Scientist: Which surface of the target does this binder cover? The target is GroES, the co-chaperonin from a Wolbachia endosymbiont of Brugia malayi, and the binder is a helical minibinder.

Colleague: It covers an exposed loop with a tryptophan in it, and the acidic strand that follows. Everything here is computed: the structures and the verdicts alike are predictions, and no affinity has been measured.

Scientist: Here are the two starting sequences.
Target: MSSISLSVLDDSVLIKPINEEKQGGIVLPSSAEKKPTKGEVIAIGEGSRNSSGERIALTVKAGDKVFYRQWAGTEIEHGSEKLIVMKESDILAIIK
Starting binder: SGDPFREFARDFMRRYEPDLADRFADAMMDTHREVMRRLGGSRDIERMHQRYMRGAYRILERYIRDQRRIDRIMDSMEEAMMRFLKRAMSQ

Structure prediction before any mutation:
């Protein structure tokens, strides 16, 4: 059974949020700094085109876990899943 | 021209990027119409807040290259937007 039937364009990345800090989490010593948002890469685009028309491949890959900017992207509902489409440039780090 | 959300968006942005304020407010009206279409009867303030914040981020990315500047604006906007929405919903 396929888990996802969406594909994304250009340098976009399809993210499934990881809700470790779901509403019930109490952040120890309250800080003014916001925590990065965590998610799993479900799908990636083919890459944006350069001035020569060639695709520039993305660095992230499907299956990667990432930190991304809190307000980045557009929320998409697909089936019962809430997903986010964002630009790769909104991904801050790949979690190894 | 008298829409309270547009006035809020313009006045907020005027404090940070005055030259962008009207354009930002106009662009945010697209987000506002979408939010009202999808969530207008729900009173789900948290969902509305998230959609407005994501909409604002997309607009700022178009016009501001400095990510730290965007982050500062977004940090300030988070609480201001929530206060505006709570006040608007209490009417």

Colleague: On the target, the loop is R69 to G73, with W71 at its centre, and the strand carries T74, E75, I76 and E77. The binder lays helix 3 across both. Its H49, Q50, M53, R54 and Y57 touch target W71, joined by M74 and E78 from helix 4. Its R47 and R51 form salt bridges with target E75, and R47 also pairs with E77. One awkward spot is binder E61, which sits near target D90, another acid.

Scientist: Round 1 combines R65->P + E78->D, the first in the loop before helix 4 and the second on that helix. How does it compare with the starting design?

Colleague: It is about an equal predicted binder, so the start remains the incumbent. Residue 65 has no steady target contact before or after. E78 forms a salt bridge with target K34 and packs against W71; D78 loses the salt bridge and only grazes W71. Aspartate is one carbon shorter, which probably explains the lost reach, but the prediction hardly registers it.

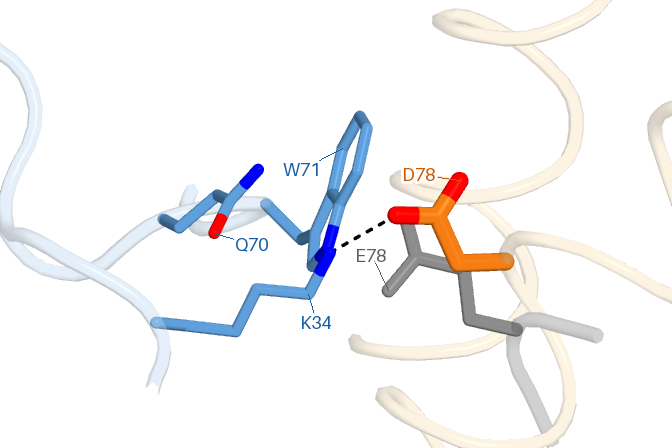
E78->D in close-up, old side chain gray, new one orange, and target residues K34, Q70 and W71 blue. These views use one predicted model apiece and draw its polar contacts as dashes; only those that persist from model to model count as bonds in the text.

Scientist: Round 2 tries R47->Y + E61->H, both on helix 3. What changes?

Colleague: The pair is neither a better nor a poorer predicted binder, and the incumbent stays. R47 gives up its salt bridges with target E75 and E77, and Y47 finds no steady contact. The salt bridge from binder R51 to E75 goes too. At 61, the histidine removes the acid facing target D90 without making a contact of its own. Perhaps that relief offsets the lost salt bridges, though the two mutations aren't separated.

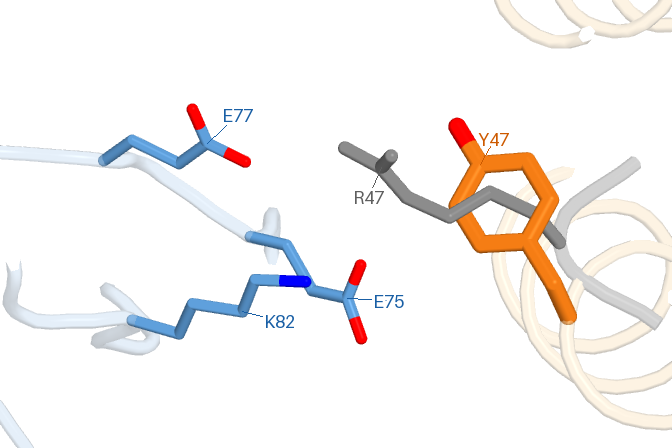
R47->Y in close-up, with target residues E75, E77 and K82.

Scientist: Round 3 makes three mutations on helix 3: Q50->Y + R54->Q + E61->K. Where does it land?

Colleague: It is a better predicted binder and becomes the incumbent, so all three mutations carry forward. Y50 stays packed on target W71, now with an aromatic ring. R54 had packed on W71 and hydrogen-bonded to the backbone of A72; Q54 hydrogen-bonds to the backbone of A72, G73 and E75 and packs on T74. K61 replaces an acid near target D90 with a base, though it makes little contact. The wider backbone bonding by Q54 is a plausible reason for the gain, but no single mutation can claim it.

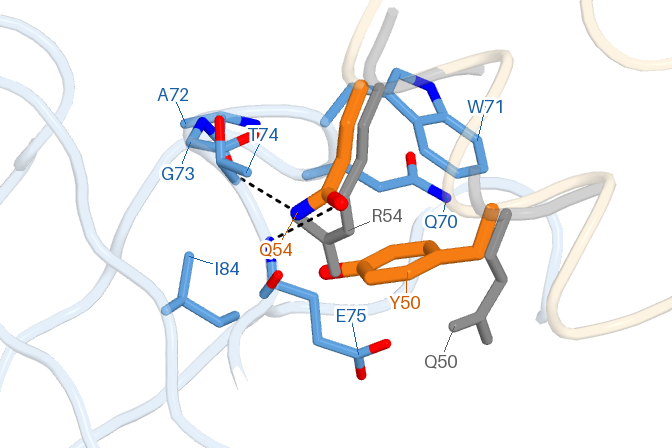
R54->Q and Q50->Y in close-up, with target residues Q70, W71, A72, G73, T74, E75 and I84.

Scientist: Round 4 tests Y50->M + Q54->L + R58->H on that incumbent. How does it do?

Colleague: It is a far poorer predicted binder and is dropped. The model doesn't settle on a trustworthy placement, so there are no new contacts to read. What is at stake is clear: Y50 on target W71, Q54 on the loop's backbone, and R58 hydrogen-bonded to T74. Leucine can't form side-chain hydrogen bonds, which likely hurts at 54, but the three losses are entangled.

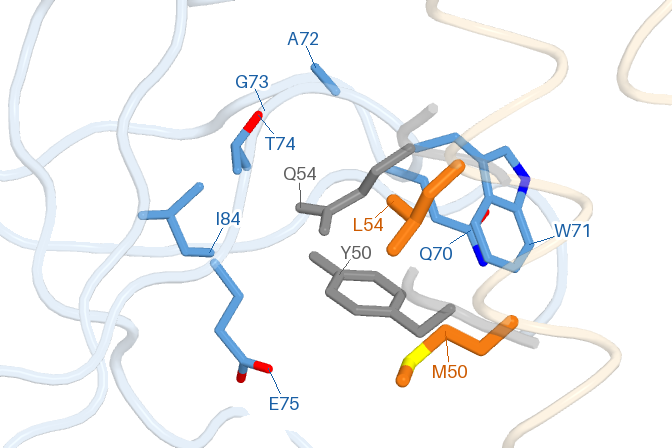
Q54->L and Y50->M in close-up, with target residues Q70, W71, A72, G73, T74, E75 and I84.

Scientist: Round 5 is Y50->R + R51->F, neighbours on helix 3. What is the verdict?

Colleague: The prediction calls it level with the incumbent, which stays. R50 still packs on target W71 and adds a salt bridge with E75. F51 gives up the salt bridge R51 had with E75 but packs against that residue, and binder H49 regains contact with W71. In effect, the positive charge facing E75 moves from 51 to 50, which may be why little changes.

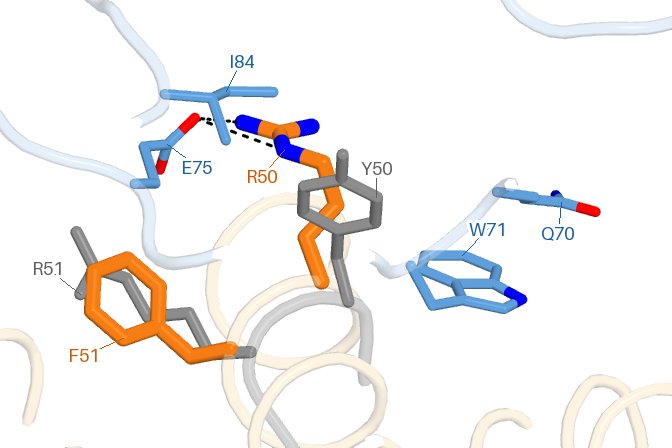
Y50->R and R51->F in close-up, with target residues Q70, W71, E75 and I84.

Scientist: Round 6 pairs Y57->I on helix 3 with M74->Y on helix 4. And this one?

Colleague: It is a far poorer predicted binder, and the incumbent holds. Again the variant has no reliable placement. In the incumbent, Y57 packs on target W71, A72 and D90 and hydrogen-bonds to D90, while M74 packs on W71. Isoleucine has no aromatic ring to set against the tryptophan, a likely handicap, but the change at 74 could contribute as much.

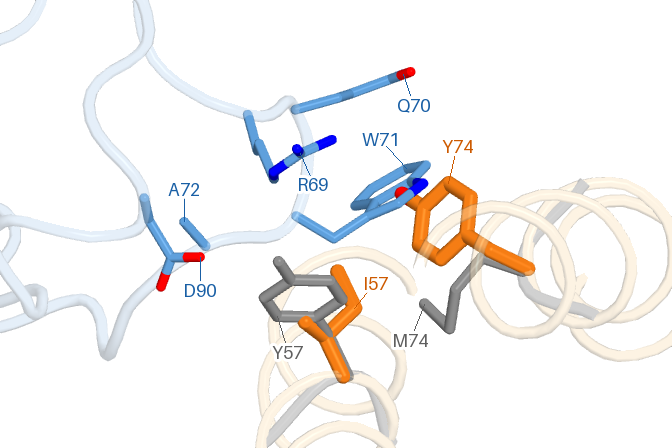
Y57->I and M74->Y in close-up, the variant laid onto the earlier design's pose, with target residues R69, Q70, W71, A72 and D90.

Scientist: Round 7 changes two more helix 3 positions, R47->V + M53->E. What happens?

Colleague: This is a poorer predicted binder, so it isn't kept. V47 has no steady contact where R47 had salt bridges with target E75 and E77. E53 still packs on W71, as M53 does, but binder R58 loses its hydrogen bond to T74. Valine carries no charge to answer the acidic strand, which may be part of the cost; so may the acid at 53.

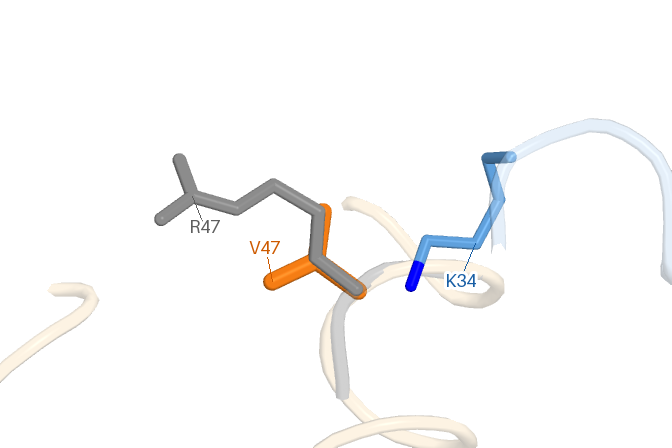
R47->V in close-up, the old binder laid onto the new pose, with target residue K34.

Scientist: Round 8 combines Q54->E with E78->D. How does that rank?

Colleague: It ranks as a poorer predicted binder, and the incumbent is unchanged. Q54 bonds to the backbone of target A72, G73 and E75 and packs on T74; E54 keeps only the bond to the backbone of E75. D78 merely brushes S31, K35 and W71, while binder Y57 picks up R69. Putting a negative charge beside acidic E75 is probably unhelpful. E78->D made little difference in round 1, which points towards position 54 without proving it.

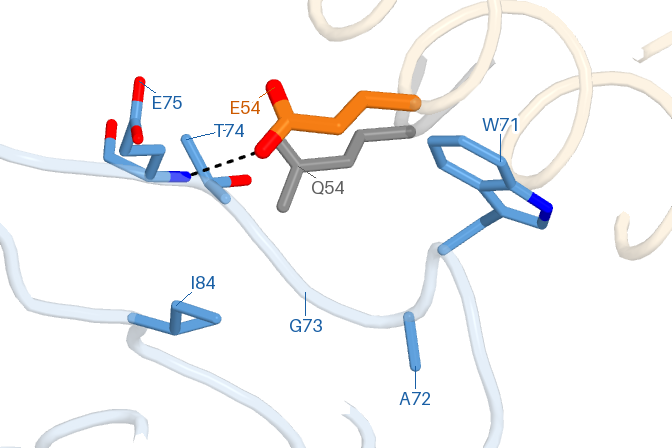
Q54->E in close-up, with target residues W71, A72, G73, T74, E75 and I84.

Scientist: Round 9 is R51->Y + Y57->F. Does the ranking move?

Colleague: No, it is much the same predicted binder, and the incumbent stays. Y51 swaps the salt bridge with target E75 for a hydrogen bond and packing on the same residue. F57 loses the hydrogen bond to D90 but still packs on W71 and A72, and adds R69. Binder K61 now forms a salt bridge with D90. The ring at 57 is kept, which may matter more than its hydroxyl.

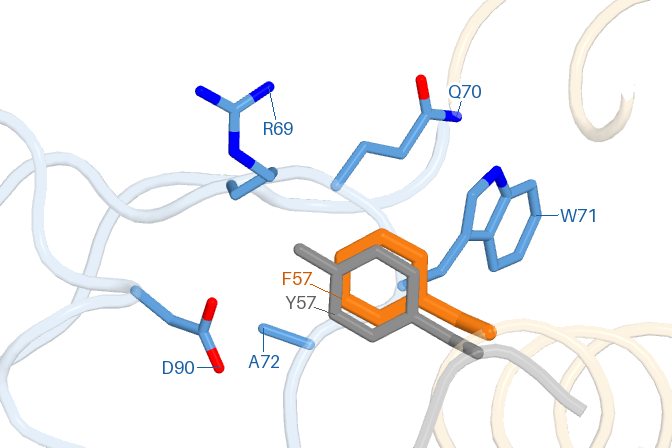
Y57->F in close-up, with target residues R69, Q70, W71, A72 and D90.

Scientist: Round 10 reaches helix 2 with R38->Y, alongside R51->L on helix 3. What does the prediction say?

Colleague: It is a far better predicted binder and the new incumbent, so Y38 and L51 carry forward. R38 had no steady contact. Y38 hydrogen-bonds to target E75 and packs on E75, I76 and E77, bringing helix 2 onto the strand. L51 exchanges a salt bridge with E75 for packing on it. Binder R58 gains a hydrogen bond to the backbone of G73 and packs on T74, while R47 loses its salt bridge with E77. The new tyrosine contacts are the likeliest reason, though L51 arrives in the same round.

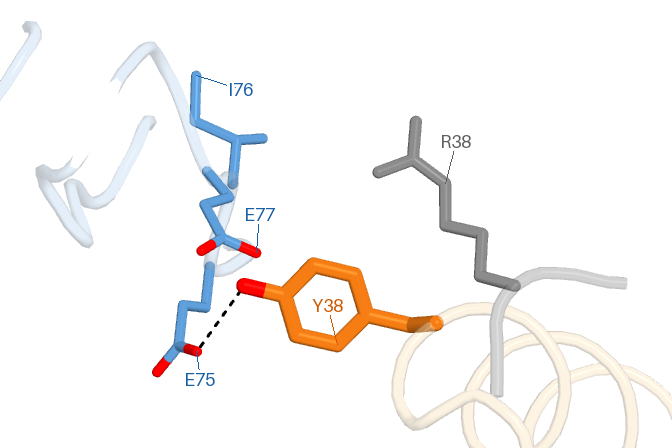
R38->Y in close-up, with target residues E75, I76 and E77.

Scientist: Round 11 tries E46->R + Q54->H on helix 3. How does it fare?

Colleague: It is a far poorer predicted binder, so both mutations are dropped. Yet H54 looks busy: it hydrogen-bonds to the backbone of target W71, A72 and G73 and packs on W71. It no longer reaches E75 or T74, however. Elsewhere, Y38 loses I76 and R58 loses its bond to the backbone of G73. R46 makes no steady contact, and binder D75 gains a salt bridge with K34. These shifts don't fully explain so large a drop.

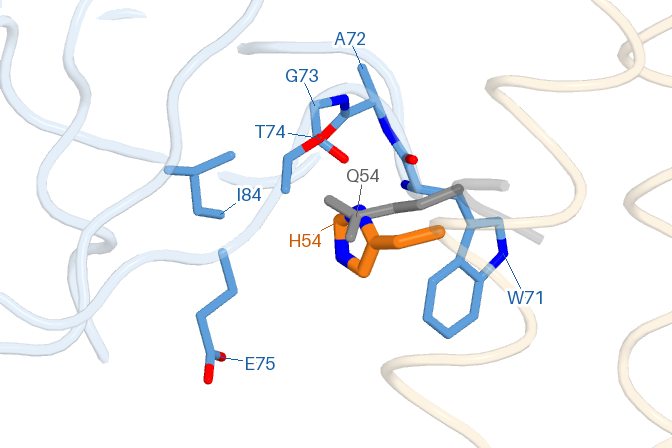
Q54->H in close-up, with target residues W71, A72, G73, T74, E75 and I84.

Scientist: Round 12 has three mutations: R58->T on helix 3, with M74->E + E78->D on helix 4. What is the outcome?

Colleague: The trio is a poorer predicted binder, and the incumbent remains. R58 hydrogen-bonds to target T74 and to the backbone of G73, and packs on T74; T58 scarcely meets G73. E74 still packs on W71, while D78 only skims it. Threonine is much shorter than arginine, so lost reach at 58 is a reasonable suspect, but the helix 4 changes can't be excluded.

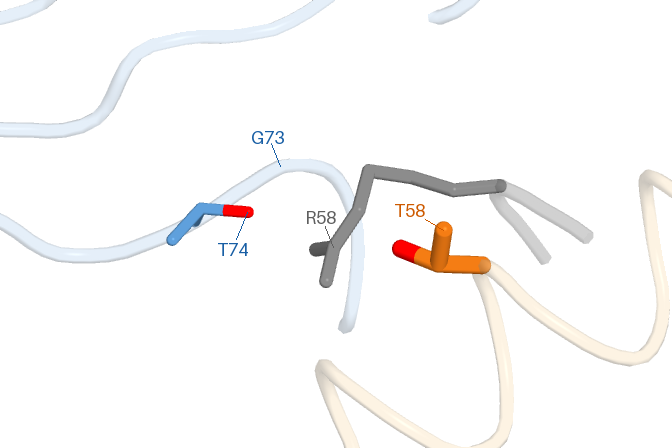
R58->T in close-up, with target residues G73 and T74.

Scientist: Round 13 is Y57->V + K61->N. Where does it fall?

Colleague: It falls below the incumbent as a poorer predicted binder. V57 keeps target W71 but loses A72 and both the packing and the hydrogen bond at D90. N61 makes no steady contact, where K61 had only a light one. Q54 gains packing on W71, without rescuing the design. Valine is smaller and has no ring, a likely part of the loss.

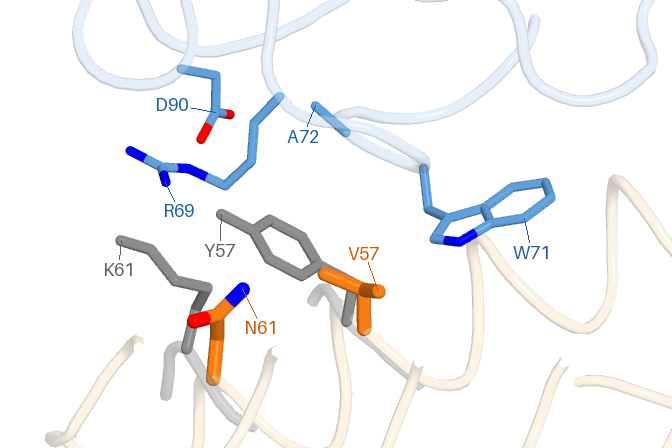
Y57->V and K61->N in close-up, with target residues R69, W71, A72 and D90.

Scientist: Round 14 places Y57->M beside E78->L + K86->N on helix 4. Any change in standing?

Colleague: The incumbent keeps its place; this is a poorer predicted binder. M57 packs on target R69 and W71 but gives up A72 and D90. L78 stays on W71, residue 86 has no steady contact either way, and Q54 adds W71. Binder D71 loses its salt bridge with target R69. A flexible, nonaromatic side chain seems a weak substitute for tyrosine here, though that lost salt bridge may count too.

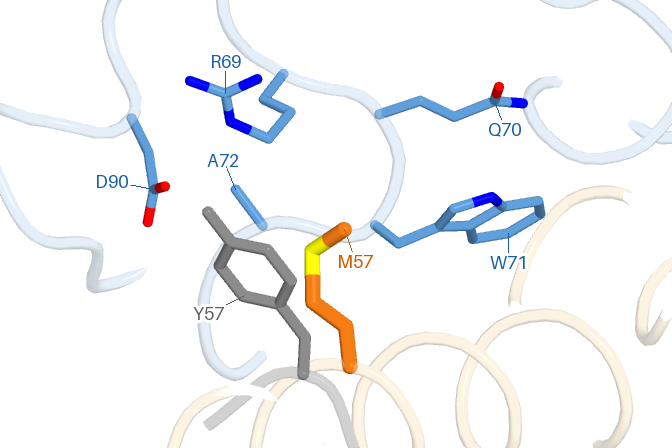
Y57->M in close-up, with target residues R69, Q70, W71, A72 and D90.

Scientist: Round 15 makes two smaller side chains, E46->D + Q67->S. What follows?

Colleague: Little does: it is a comparable predicted binder, and the incumbent stays. E46 only grazes target S30, and D46 has no steady contact. Q67 packs on R69, while the shorter S67 hardly reaches it. Q54 gains packing on W71. Both altered positions probably lie at the margin of the interface.

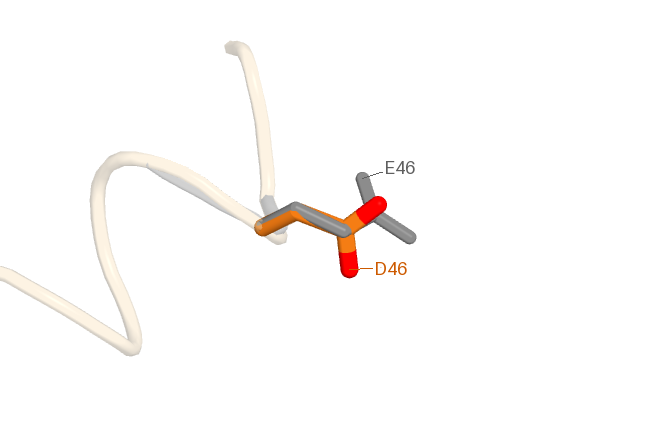
E46->D in close-up, the old binder laid onto the new pose, with no target residue close enough to be drawn.

Scientist: Round 16 is E46->Q + L51->V on helix 3. How does it compare?

Colleague: It is a far poorer predicted binder and goes no further. L51 packs on target E75; V51 has no steady contact. Y38 loses its hydrogen bond and packing at E75, and its packing on I76. Q46 just touches S31 and K35, and H49 gains W71. Valine is smaller than leucine, so it may fail to fill the space beside E75, but Q46 is a second variable.

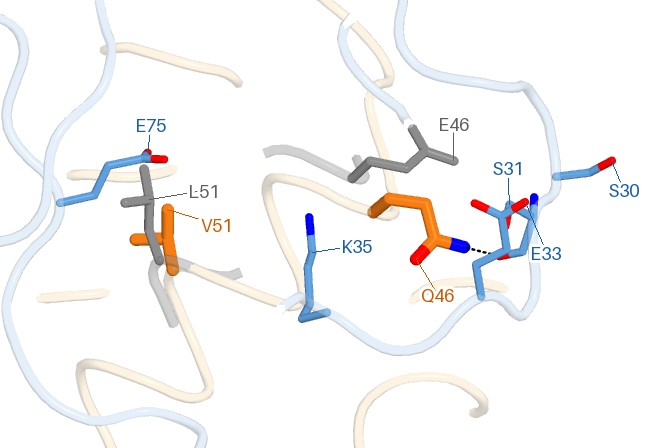
E46->Q and L51->V in close-up, with target residues S30, S31, E33, K35 and E75.

Scientist: Round 17 joins P18->G on helix 2 to Y50->Q + Q54->R on helix 3. What is predicted?

Colleague: A far poorer predicted binder, leaving the incumbent in place. Q50 barely meets target W71 and E75, where Y50 packs on W71. R54 is well occupied, with a salt bridge to E75, a hydrogen bond to the backbone of A72, and packing on W71 and E75. But Y38 again loses its contacts with E75 and I76. The missing ring at 50 may contribute. P18 touches nothing on the target, though glycine could loosen the helix.

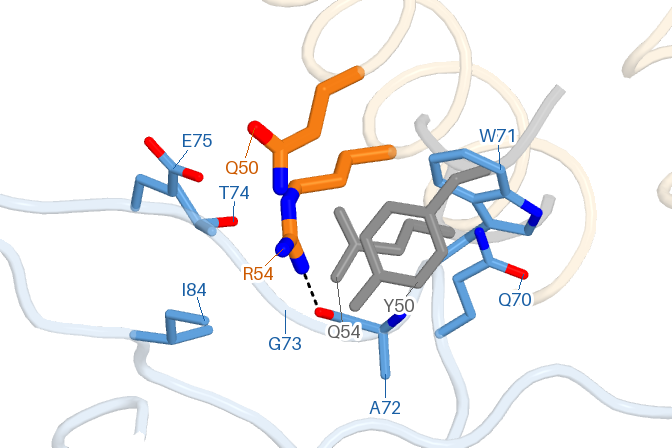
Q54->R and Y50->Q in close-up, with target residues Q70, W71, A72, G73, T74, E75 and I84.

Scientist: Round 18 tries E46->T + R47->Y + Q54->L. And the result?

Colleague: It is a far poorer predicted binder, with no dependable placement, so it is rejected. The incumbent's R47 has a salt bridge with target E75 and packs on K82, and Q54 bonds to the backbone of A72 and E75. As in round 4, leucine at 54 can't replace those hydrogen bonds, a probable contributor among three changes.

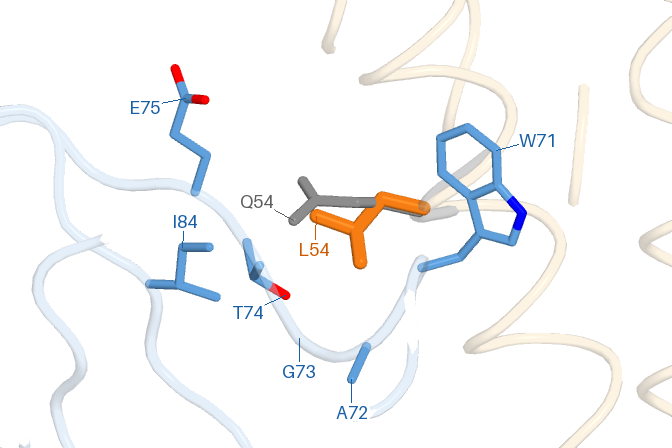
Q54->L in close-up, the variant laid onto the earlier design's pose, with target residues W71, A72, G73, T74, E75 and I84.

Scientist: Round 19 is R58->F + Q67->H. How does it rank?

Colleague: It is a poorer predicted binder, and the incumbent stands. F58 has no steady contact, so the hydrogen bonds to target T74 and the backbone of G73 vanish. H67 still packs on R69, binder D71 touches K34, and Y57 loses its packing on D90. Phenylalanine can't hydrogen-bond through its side chain, which probably matters at this polar spot.

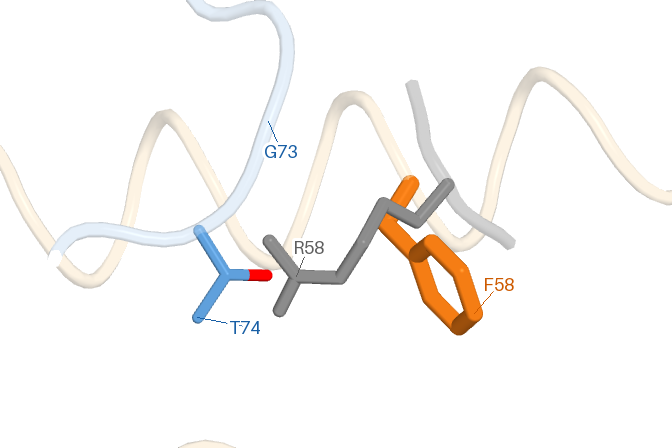
R58->F in close-up, with target residues G73 and T74.

Scientist: So which design finishes on top?

Colleague: The one from round 10, a far better predicted binder than the start. It carries R38->Y, Q50->Y, R51->L, R54->Q and E61->K.
Final binder: SGDPFREFARDFMRRYEPDLADRFADAMMDTHREVMRYLGGSRDIERMHYLYMQGAYRILKRYIRDQRRIDRIMDSMEEAMMRFLKRAMSQ

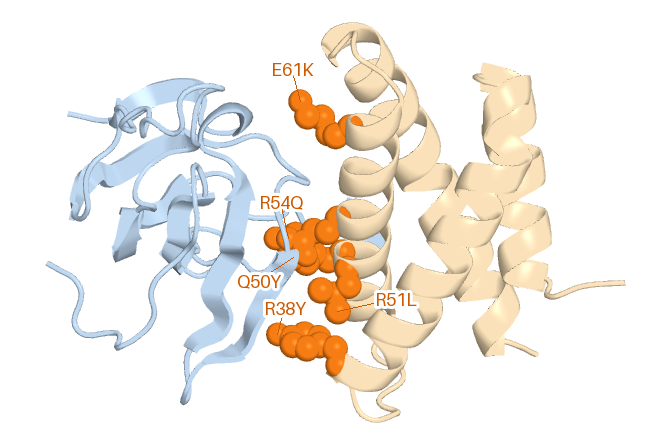
The whole final complex, target pale blue and binder pale orange, with the side chains that differ from the start shown as orange spheres.

Scientist: What does this target want from a binder, then?

Colleague: The predictions favor a greasy, partly aromatic cover over target W71. Position 57 wants an aromatic ring: phenylalanine holds level, while the rounds with isoleucine, valine or methionine all fall. Tyrosine suits 50, although arginine is tolerated there alongside F51. M53 and M74 are best left alone, since every round that changes them loses, always with other mutations.

Beside W71, the loop and strand want polar partners. Glutamine at 54 is favored: leucine, glutamate, histidine and arginine all appear in losing rounds, even when they make plenty of contacts. Arginine at 58 looks similarly valuable for reaching G73 and T74.

Scientist: And the acidic strand?

Colleague: Y38 with L51 is the favored pairing around E75, though the two are never tested apart. Position 51 also accepts phenylalanine or tyrosine in the earlier background, but the round with valine drops sharply. R47 suits the acids, yet its loss is tolerated once, so its worth is less certain. Near D90, a lysine at 61 makes more sense than an acid.

What to avoid is a small or nonaromatic residue at 57, a side chain at 54 or 58 that can't hydrogen-bond, and added negative charge facing E75. The edge positions, 46 and 67, matter less clearly. Most of these lessons come from combined mutations, so testing them singly is the natural way to firm them up.